# Substitutions in an antibody Fv against an immunity protein 35 domain

The target was an immunity protein 35 domain-containing protein from Pseudomonadota.

Target sequence: MLTYNQALKLAETWCHVLCGDGVEIVINKVIKKPYGWIFFYQNSTFLTSDDYQHALIGNAPIIIDRINGEIRVTGTSKSLSEYLTDYEATIPKARLDLSLPNEP

Starting Fv, numbered sequentially along each chain: VH: QVQLQQPGAELVKPGASVKLSCKASGYTFLDYDMHWVKQRPGHGLEWIGEIWIEFDQINYNEKIQKKATLTADKSSSTAFMQLSSLTSEDSAVYYCARSGFSSGADVWGAGTTVTVSS VL: DILLTQSPAILSVSPGERVSFSCRASQSVKKYLHWYQQRTNGSPRLLIKYISTLESGIPSRFSGSGSGTDFTLSINSVESEDIANYYCQQFYILPFTFGSGTKLEIK

Backbone model:
């Protein structure tokens, strides 16, 4: 199973490759689940300045699976809670009953 | 106008519990996180924890995890913090504060002064 | 926990002077540092985000600088309404922590 630091490195790499420079993981807004983590990402200039000219739009958070590091992008057609509910319906109950991942 | 409303004072006895409220208005409650901060008289600020309202994700300062319990009622736009097994060390002002993705606590309540006295 | 040490504990200055507040972290907090002002009997007020970004409505006489472990808040010409306690806060690693604080006084 992945550690938090391994999952964060995967998320940062995904973000850099697919979003490019100037976009970062919002490291203080990570959701922990028995099956892994949900990472948010955003434009670095927006985070520091509130300049909406730089804000990403449609930047759906990503789920990283604790066991294998599989990355699943959520979406913008419904709420994050609905995406998580749908994803969790595909997860075996034994995995949903695991303890949360340890924090760094 | 964005506001966080807190009751001004609570007088409680040692060993009791108290539930502090923080009523939000003037913004979409689900879009922001709520933080709680303790300040003892003559001391600085101590972060108690946060609750992400939309996701019910809660993070505590480990030193106070057994002391404080964070909850929220989305229908009333109110965040709560329950403090249990009160001692004189819990006498303090307790602030709620909201933050968005920038993580700056841009709006603060006026604070609730909790006095633990026999 | 990341310890934030602010020095000095008390700054006493005359109106119009430039002042600087020091905040040192026990380990790198990268850019994840905010500054707050708290007047006597008031709530904390966000001044500066991410080391150097001035919050909306904060006077331009306030500025922030630094990186990693060493951070500075500056007021280029102190006014009487600046009498307050000033706190740095890191939000890099849980638990989030505040600095020890510096009290600004006017002579």
């Amino acid at each position: 199973m992945l550690t938090y630091n391994q999952a964060l490195k995967l998320a940062e790499t995904w973000c850099h490759v697919l979003c490019g420079d100037g976009v970062e993981i919002v490291i203080n807004k990570v959701i922990k689940k028995p099956y892994g983590w949900i990472f948010f990402y955003q434009n670095s200039t927006f985070l520091t300045s509130d300049d909406y000219q730089h804000a990403l739009i449609g930047n759906a958070p990503i789920i990283i699976d604790r066991i294998n590091g599989e990355i699943r992008v959520t979406g913008t057609s419904k709420s994050l809670s609905e995406y998580l509910t749908d994803y969790e319906a595909t997860i075996p109950k034994a995995r949903l009953d695991l303890s949360l991942p340890n924090e760094p | 106008q964005v506001q966080l409303q807190q009751p001004g004072a609570e007088l409680v006895k040692p060993g009791a519990s108290v539930k502090l409220s923080c009523k939000a208005s003037g913004y979409t409650f689900l879009d922001y996180d709520m933080h709680w901060v303790k300040q003892r008289p003559g001391h600085g600020l101590e972060w108690i924890g946060e609750i992400w309202i939309e996701f019910d994700q809660i993070n505590y300062n480990e030193k106070i995890q057994k002391k404080a319990t964070l909850t929220a009622d989305k229908s009333s736009s109110t965040a709560f913090m329950q403090l249990s097994s009160l001692t004189s060390e819990d006498s303090a002002v307790y602030y709620c504060a909201r933050s968005g993705f920038s993580s700056g606590a841009d709006v603060w309540g006026a604070g609730t002064t909790v006095t633990v006295s026999s | 926990d990341i310890l934030l040490t602010q020095s000095p504990a008390i700054l006493s200055v005359s109106p119009g002077e430039r002042v600087s507040f020091s905040c040192r972290a026990s380990q790198s907090v990268k850019k994840y540092l905010h500054w707050y002002q708290q007047r006597t009997n008031g709530s904390p007020r966000l001044l500066i985000k991410y080391i150097s970004t001035l919050e909306s409505g904060i006077p331009s006489r306030f500025s922030g600088s630094g990186s990693g472990t060493d951070f500075t808040l500056s007021i280029n010409s102190v006014e009487s309404e600046d009498i307050a306690n000033y706190y740095c806060q890191q939000f890099y690693i849980l638990p989030f922590t505040f600095g020890s604080g510096t009290k600004l006084e006017i002579k």

All structures and binding effects described here were computed, and none was measured.

## Step 1: heavy F101G and light K30R

Heavy F101G with light K30R was predicted to hurt binding badly relative to the starting design, the first baseline. Heavy Phe101, in CDR-H3, had rested against target Val26 and Lys29, while light Lys30, in CDR-L1, had no stable contact. The variant could not be placed on the target with confidence, so there were no new contacts to interpret. A glycine beside heavy Gly100 may have left the loop too flexible, but neither substitution was tested alone. Both were dropped.

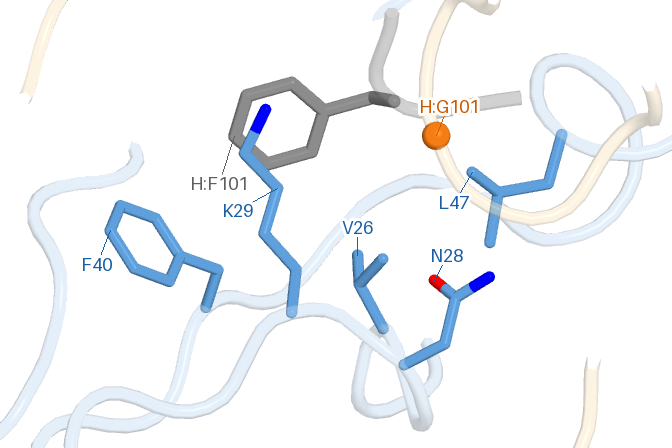
Heavy F101G near target Val26, Asn28 and Lys29, with the old side chain in gray, the new one in orange and target residues in blue. Dashes in these pictures mark polar contacts in a single prediction; the description keeps to bonds found in a majority of the models.

## Step 2: light Y50N

In this binder, light Y50N left predicted binding about the same. The CDR-L2 tyrosine had lain against target Leu47 and Thr48 in a helix. Asparagine gave up that packing and hydrogen-bonded to the Leu47 backbone instead. Around target Asn28, light Tyr32 gained packing and the light Phe91 backbone gained a hydrogen bond, while heavy Ser103 lost its own. These exchanges apparently balanced out, and the baseline stayed.

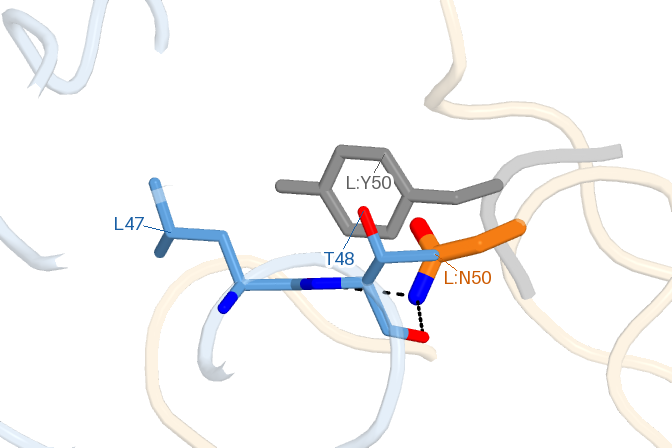
Light Y50N beside target Leu47 and Thr48.

## Step 3: light Y50W

For light Y50W, the computed verdict was inconsequential. Tryptophan preserved the packing on target Leu47 and Thr48 and added a hydrogen bond to the Leu47 backbone. Heavy Gln57 also gained bonds to the backbone of target Val30 and Lys32, though heavy Ser103 again let go of target Asn28. The position evidently tolerated quite different side chains, and the extra contacts brought no clear advantage. Tyrosine was retained.

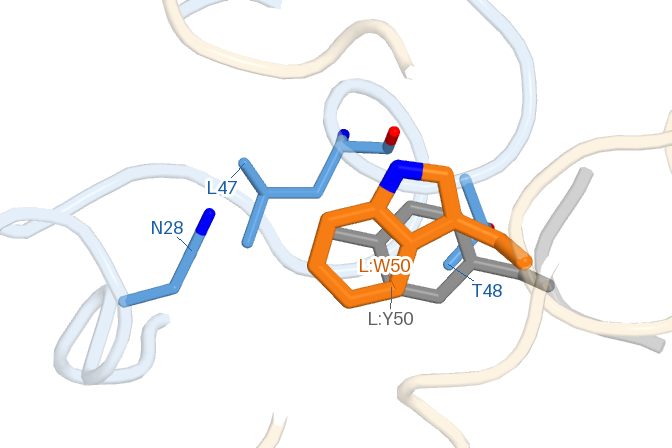
Light Y50W with target Asn28, Leu47 and Thr48.

## Step 4: light Y92K

Light Y92K seemed not to matter for predicted binding. Both the original CDR-L3 tyrosine and the lysine leaned on target Ile27. Lysine has a long hydrocarbon stretch below its charged tip, which could plausibly stand in for the ring against an isoleucine. The baseline was unchanged.

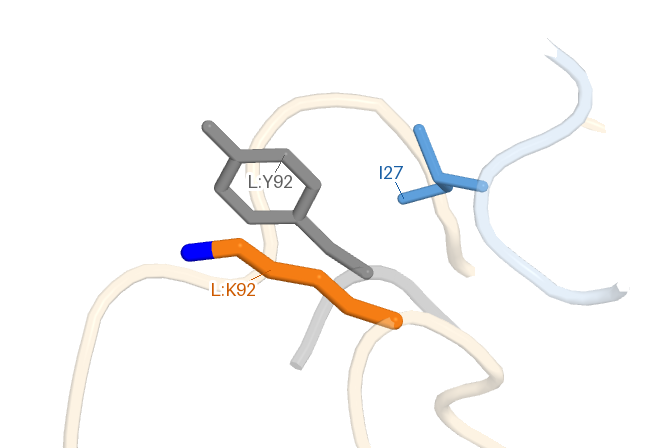
Light Y92K next to target Ile27.

## Step 5: heavy G100L and light Y92R

Together, heavy G100L and light Y92R reduced predicted binding. Heavy Gly100, in CDR-H3, had only grazed target Lys29, and leucine merely brushed target Tyr52. Light Arg92 maintained the contact with target Ile27. Along CDR-H3, Phe101 traded target Lys29 for Phe46, and the hydrogen bond to target Asn28 moved from Ser103 to Ser102.

Since lysine had been tolerated at light 92, I suspected the leucine, which added bulk without finding a good partner. That remained an inference, and neither substitution was kept.

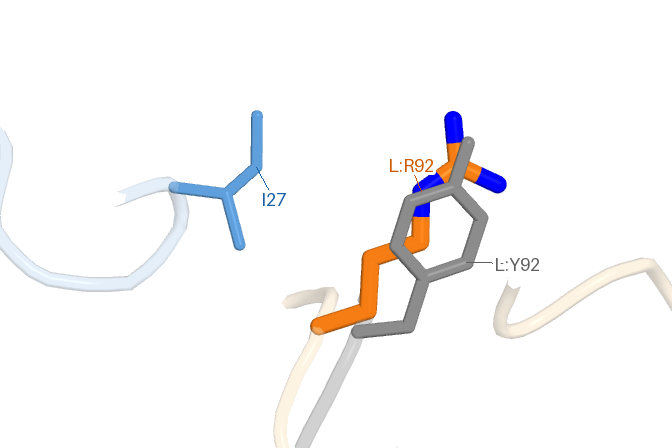
Light Y92R next to target Ile27.

## Step 6: heavy E54A and heavy N59L

The variant with heavy E54A and heavy N59L came out as detrimental in the prediction. Neither CDR-H2 position held a persistent contact with the target before or after, so the contacts did not explain the loss. An indirect effect on loop shape was possible. The baseline stood.

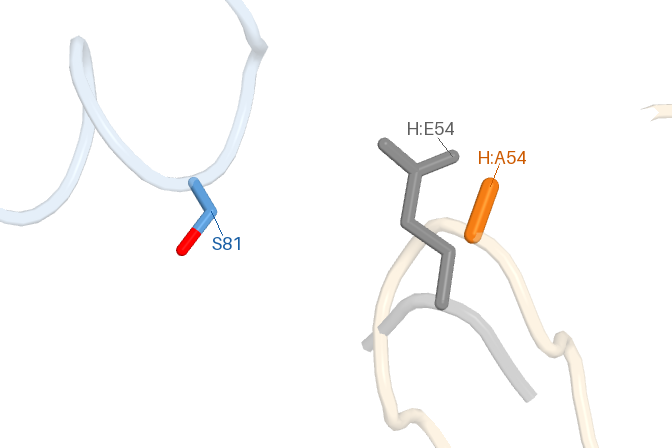
Heavy E54A with target Ser81.

## Step 7: heavy F55N and heavy S103T

Heavy F55N with heavy S103T looked harmful to predicted binding. Heavy Phe55, in CDR-H2, had covered a hydrophobic patch formed by target Ile31, Phe40 and Leu80. The smaller, polar asparagine only skimmed target Leu80 and Ser81. In CDR-H3, threonine lost the hydrogen bond that Ser103 had made to target Asn28.

New contacts appeared, including heavy Trp52 with target Phe40, but did not make up the difference. The missing ring seemed the likelier cause, since the Ser103 bond had also vanished in the neutral light 50 variants. The pair was discarded without the two effects being separated.

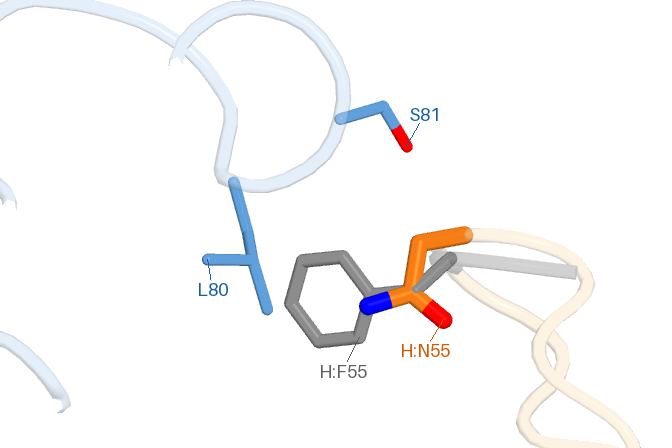
Heavy F55N near target Leu80 and Ser81, with the old binder laid onto the new pose.

## Step 8: heavy G100R and heavy F101A

In this binder, heavy G100R with heavy F101A boosted predicted binding. Where glycine had offered almost nothing, heavy Arg100 lay against target Phe46, formed a salt bridge with Asp50 and hydrogen-bonded to Tyr52. Arginine suited that mixed surface, with a long stem for the aromatic ring and a charged head for the polar groups.

Heavy Ala101 still touched target Val26 but no longer Lys29. Its backbone and that of heavy Ser102 now hydrogen-bonded to target Asn28, in place of heavy Ser103. Light Lys49, a framework residue, gained a bond to the target Thr48 backbone. Target Asp50 lost one like-charged neighbor, light Glu55, and acquired another, heavy Asp106.

The smaller residue at 101 may have let the loop settle with arginine in reach of its partners, though the credit belonged to the pair. This became the baseline.

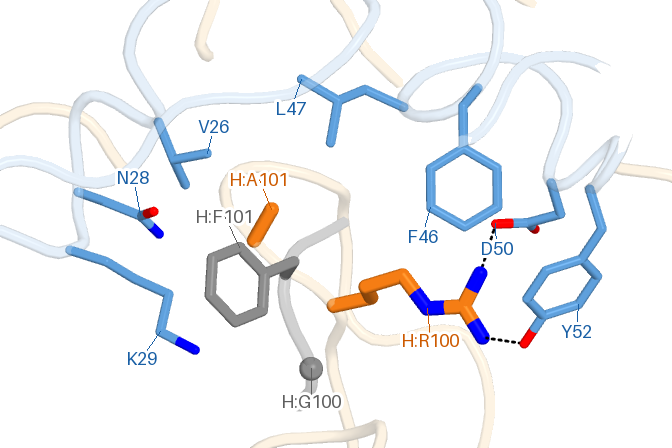
Heavy G100R and F101A among target Val26, Asn28, Phe46, Asp50 and Tyr52.

## Step 9: heavy W52P

The computed verdict on heavy W52P was strongly detrimental. This CDR-H2 tryptophan had spread across target Lys29, Val30, Ile31 and Phe40, whereas proline made no lasting contact. Light Lys49 also lost its bond to the target Thr48 backbone, and light Glu55 again sat near target Asp50. As a lone substitution, this was good evidence that the position mattered, although proline could have distorted the backbone as well as removing the ring's broad surface. Tryptophan stayed.

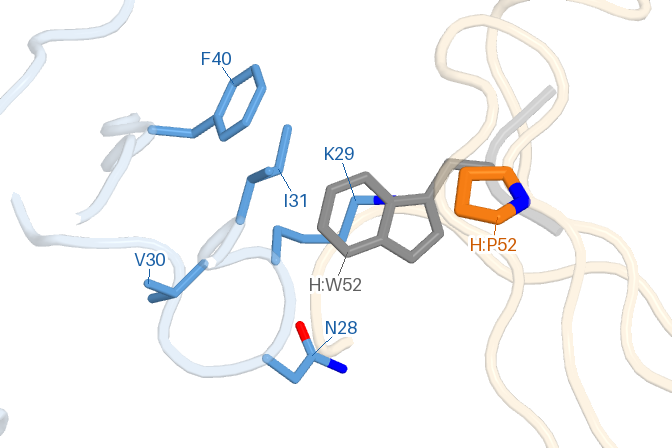
Heavy W52P facing target Lys29, Val30, Ile31 and Phe40.

## Step 10: heavy F55Y

Heavy F55Y appeared to make little difference to predicted binding. In this baseline, Phe55 sat against target Phe40 and Leu80, and tyrosine did the same with no new bond from its hydroxyl. Alongside the asparagine variant, this suggested that the ring was the useful feature. Phenylalanine was retained.

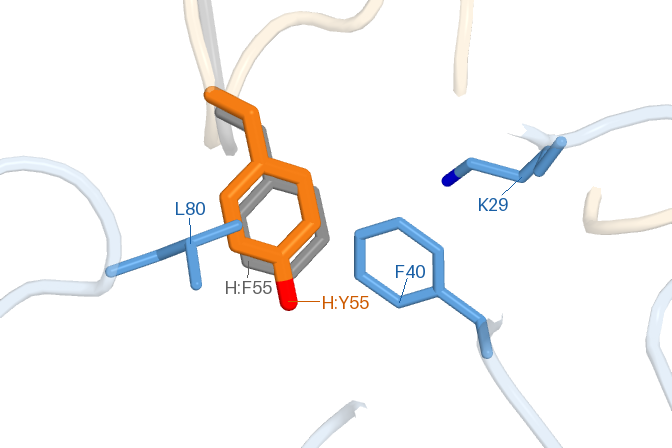
Heavy F55Y beside target Phe40 and Leu80.

## Step 11: heavy R100H and light I93N

Combined, heavy R100H and light I93N lowered predicted binding. Histidine stayed against target Phe46, but the salt bridge to Asp50 became a hydrogen bond and the bond to target Tyr52 disappeared. Light 93, in CDR-L3, had only a glancing contact with target Pro104 as either residue. The shorter, mostly uncharged histidine was therefore the more plausible cause, though it was not isolated. The baseline kept arginine and isoleucine.

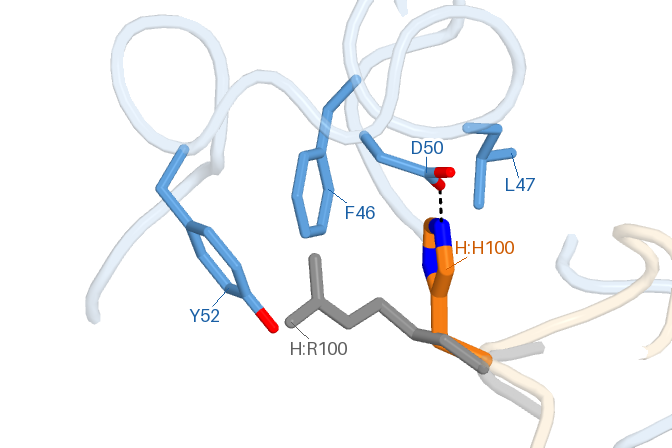
Heavy R100H with target Phe46, Asp50 and Tyr52.

## Step 12: heavy S102T

Heavy S102T on its own was judged beneficial for predicted binding. The CDR-H3 serine had reached target Asn28 through a backbone hydrogen bond. Threonine nestled against Asn28 instead, and the light Phe91 backbone gained a bond to the same residue. The added methyl group probably improved the fit around this asparagine, which both chains contacted, and the branched side chain may have steadied the loop. This variant became the baseline.

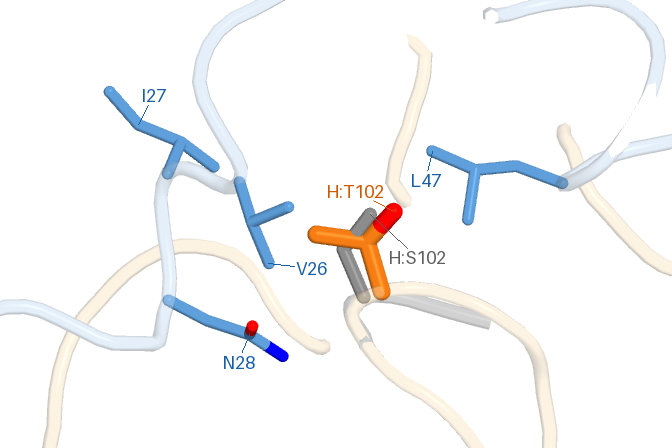
Heavy S102T near target Val26, Ile27 and Asn28.

## Step 13: light Y50S and light F96Y

Light Y50S with light F96Y was expected to hurt binding. Serine lost the tyrosine's packing on target Leu47 and Thr48 and, unlike asparagine earlier, made no replacement bond. In CDR-L3, Tyr96 preserved the phenylalanine's contact with target Asn28 and added a hydrogen bond to its backbone. Losing hold of the helix was a reasonable explanation, but burying a new hydroxyl could also have carried a cost. Both substitutions were dropped.

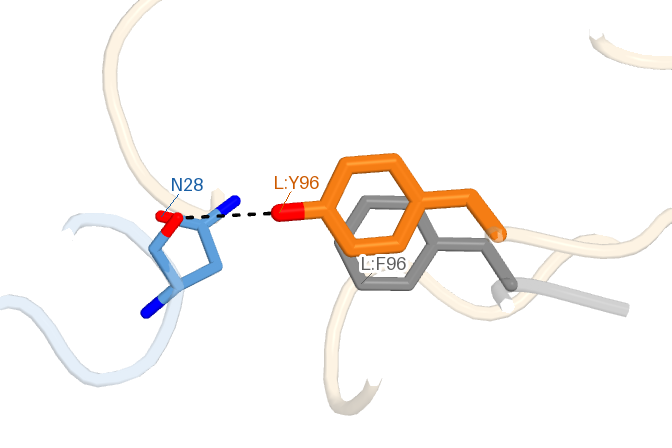
Light F96Y beside target Asn28.

## Step 14: heavy A101L

In this binder, heavy A101L reduced predicted binding. Leucine retained alanine's contact with target Val26 and its backbone bond to Asn28, and also reached Phe46 and Leu47. Light Tyr50 gained a bond to the target Leu47 backbone, but light Phe91 lost its bond to target Asn28. With heavy Arg100 and Thr102 in place, the extra bulk may have disturbed the fit around Asn28 despite touching more of the target. Alanine stayed.

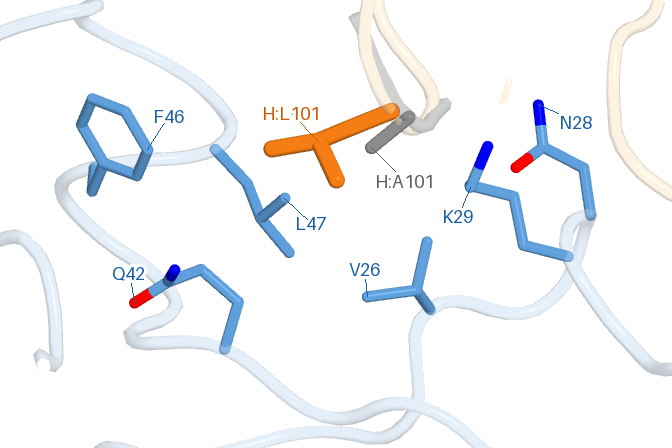
Heavy A101L among target Val26, Asn28, Phe46 and Leu47.

## Step 15: heavy F55Y

Heavy F55Y, now on the baseline containing heavy Thr102, again received a computed verdict of inconsequential. Either ring lay against target Phe40 and Leu80, and the hydroxyl offered no evident benefit. The baseline was unchanged.

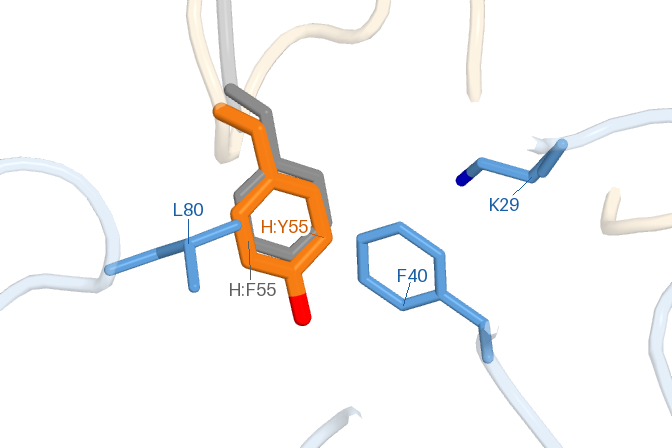
Heavy F55Y with target Lys29, Phe40 and Leu80.

## The resulting design and what the target favored

The best design was the baseline from step 12, carrying heavy G100R, F101A and S102T with the light chain unchanged. It was predicted to bind far better than the start, with a confidently modelled interface.

Final sequence: VH: QVQLQQPGAELVKPGASVKLSCKASGYTFLDYDMHWVKQRPGHGLEWIGEIWIEFDQINYNEKIQKKATLTADKSSSTAFMQLSSLTSEDSAVYYCARSRATSGADVWGAGTTVTVSS VL: DILLTQSPAILSVSPGERVSFSCRASQSVKKYLHWYQQRTNGSPRLLIKYISTLESGIPSRFSGSGSGTDFTLSINSVESEDIANYYCQQFYILPFTFGSGTKLEIK

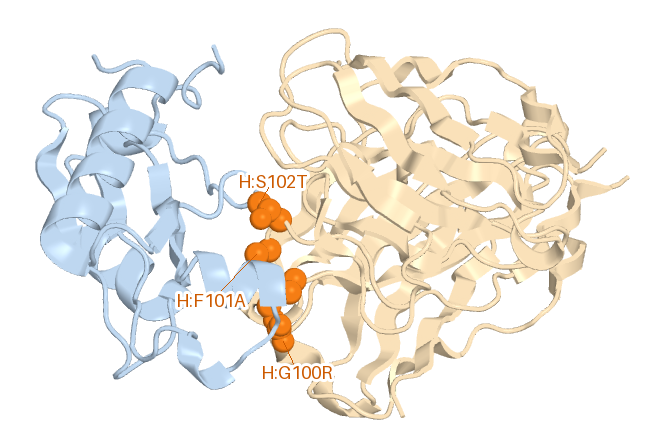
The whole final complex, with the target in pale blue, the binder in pale orange and the side chains that differ from the start as orange spheres.

The predictions favored a close fit around the target loop from Val26 to Ile31. That meant a small alanine at heavy 101 and threonine at heavy 102, with light Phe91 and Phe96 helping to enclose target Asn28. They also favored a long, positive arginine at heavy 100, spanning target Phe46, Asp50 and Tyr52. In CDR-H2, they favored tryptophan at heavy 52 over target Lys29 to Ile31, and phenylalanine or tyrosine at heavy 55 over target Phe40 and Leu80.

Salt bridges from heavy Asp33 to target Lys29, light Lys31 to target Glu24 and light Lys49 to target Asp50 were present in both the starting and final models, but were never tested by substitution. Light 50 accepted tyrosine, tryptophan or asparagine, each of which engaged the target helix at Leu47, and light 92 accepted tyrosine or lysine against target Ile27.

The predictions argued most directly against proline at heavy 52 and leucine at heavy 101. Glycine at heavy 101, leucine or histidine at heavy 100, asparagine at heavy 55 and serine at light 50 were also suspect, though each was seen only alongside another substitution. Added contacts alone were a poor guide to which designs the predictions favored.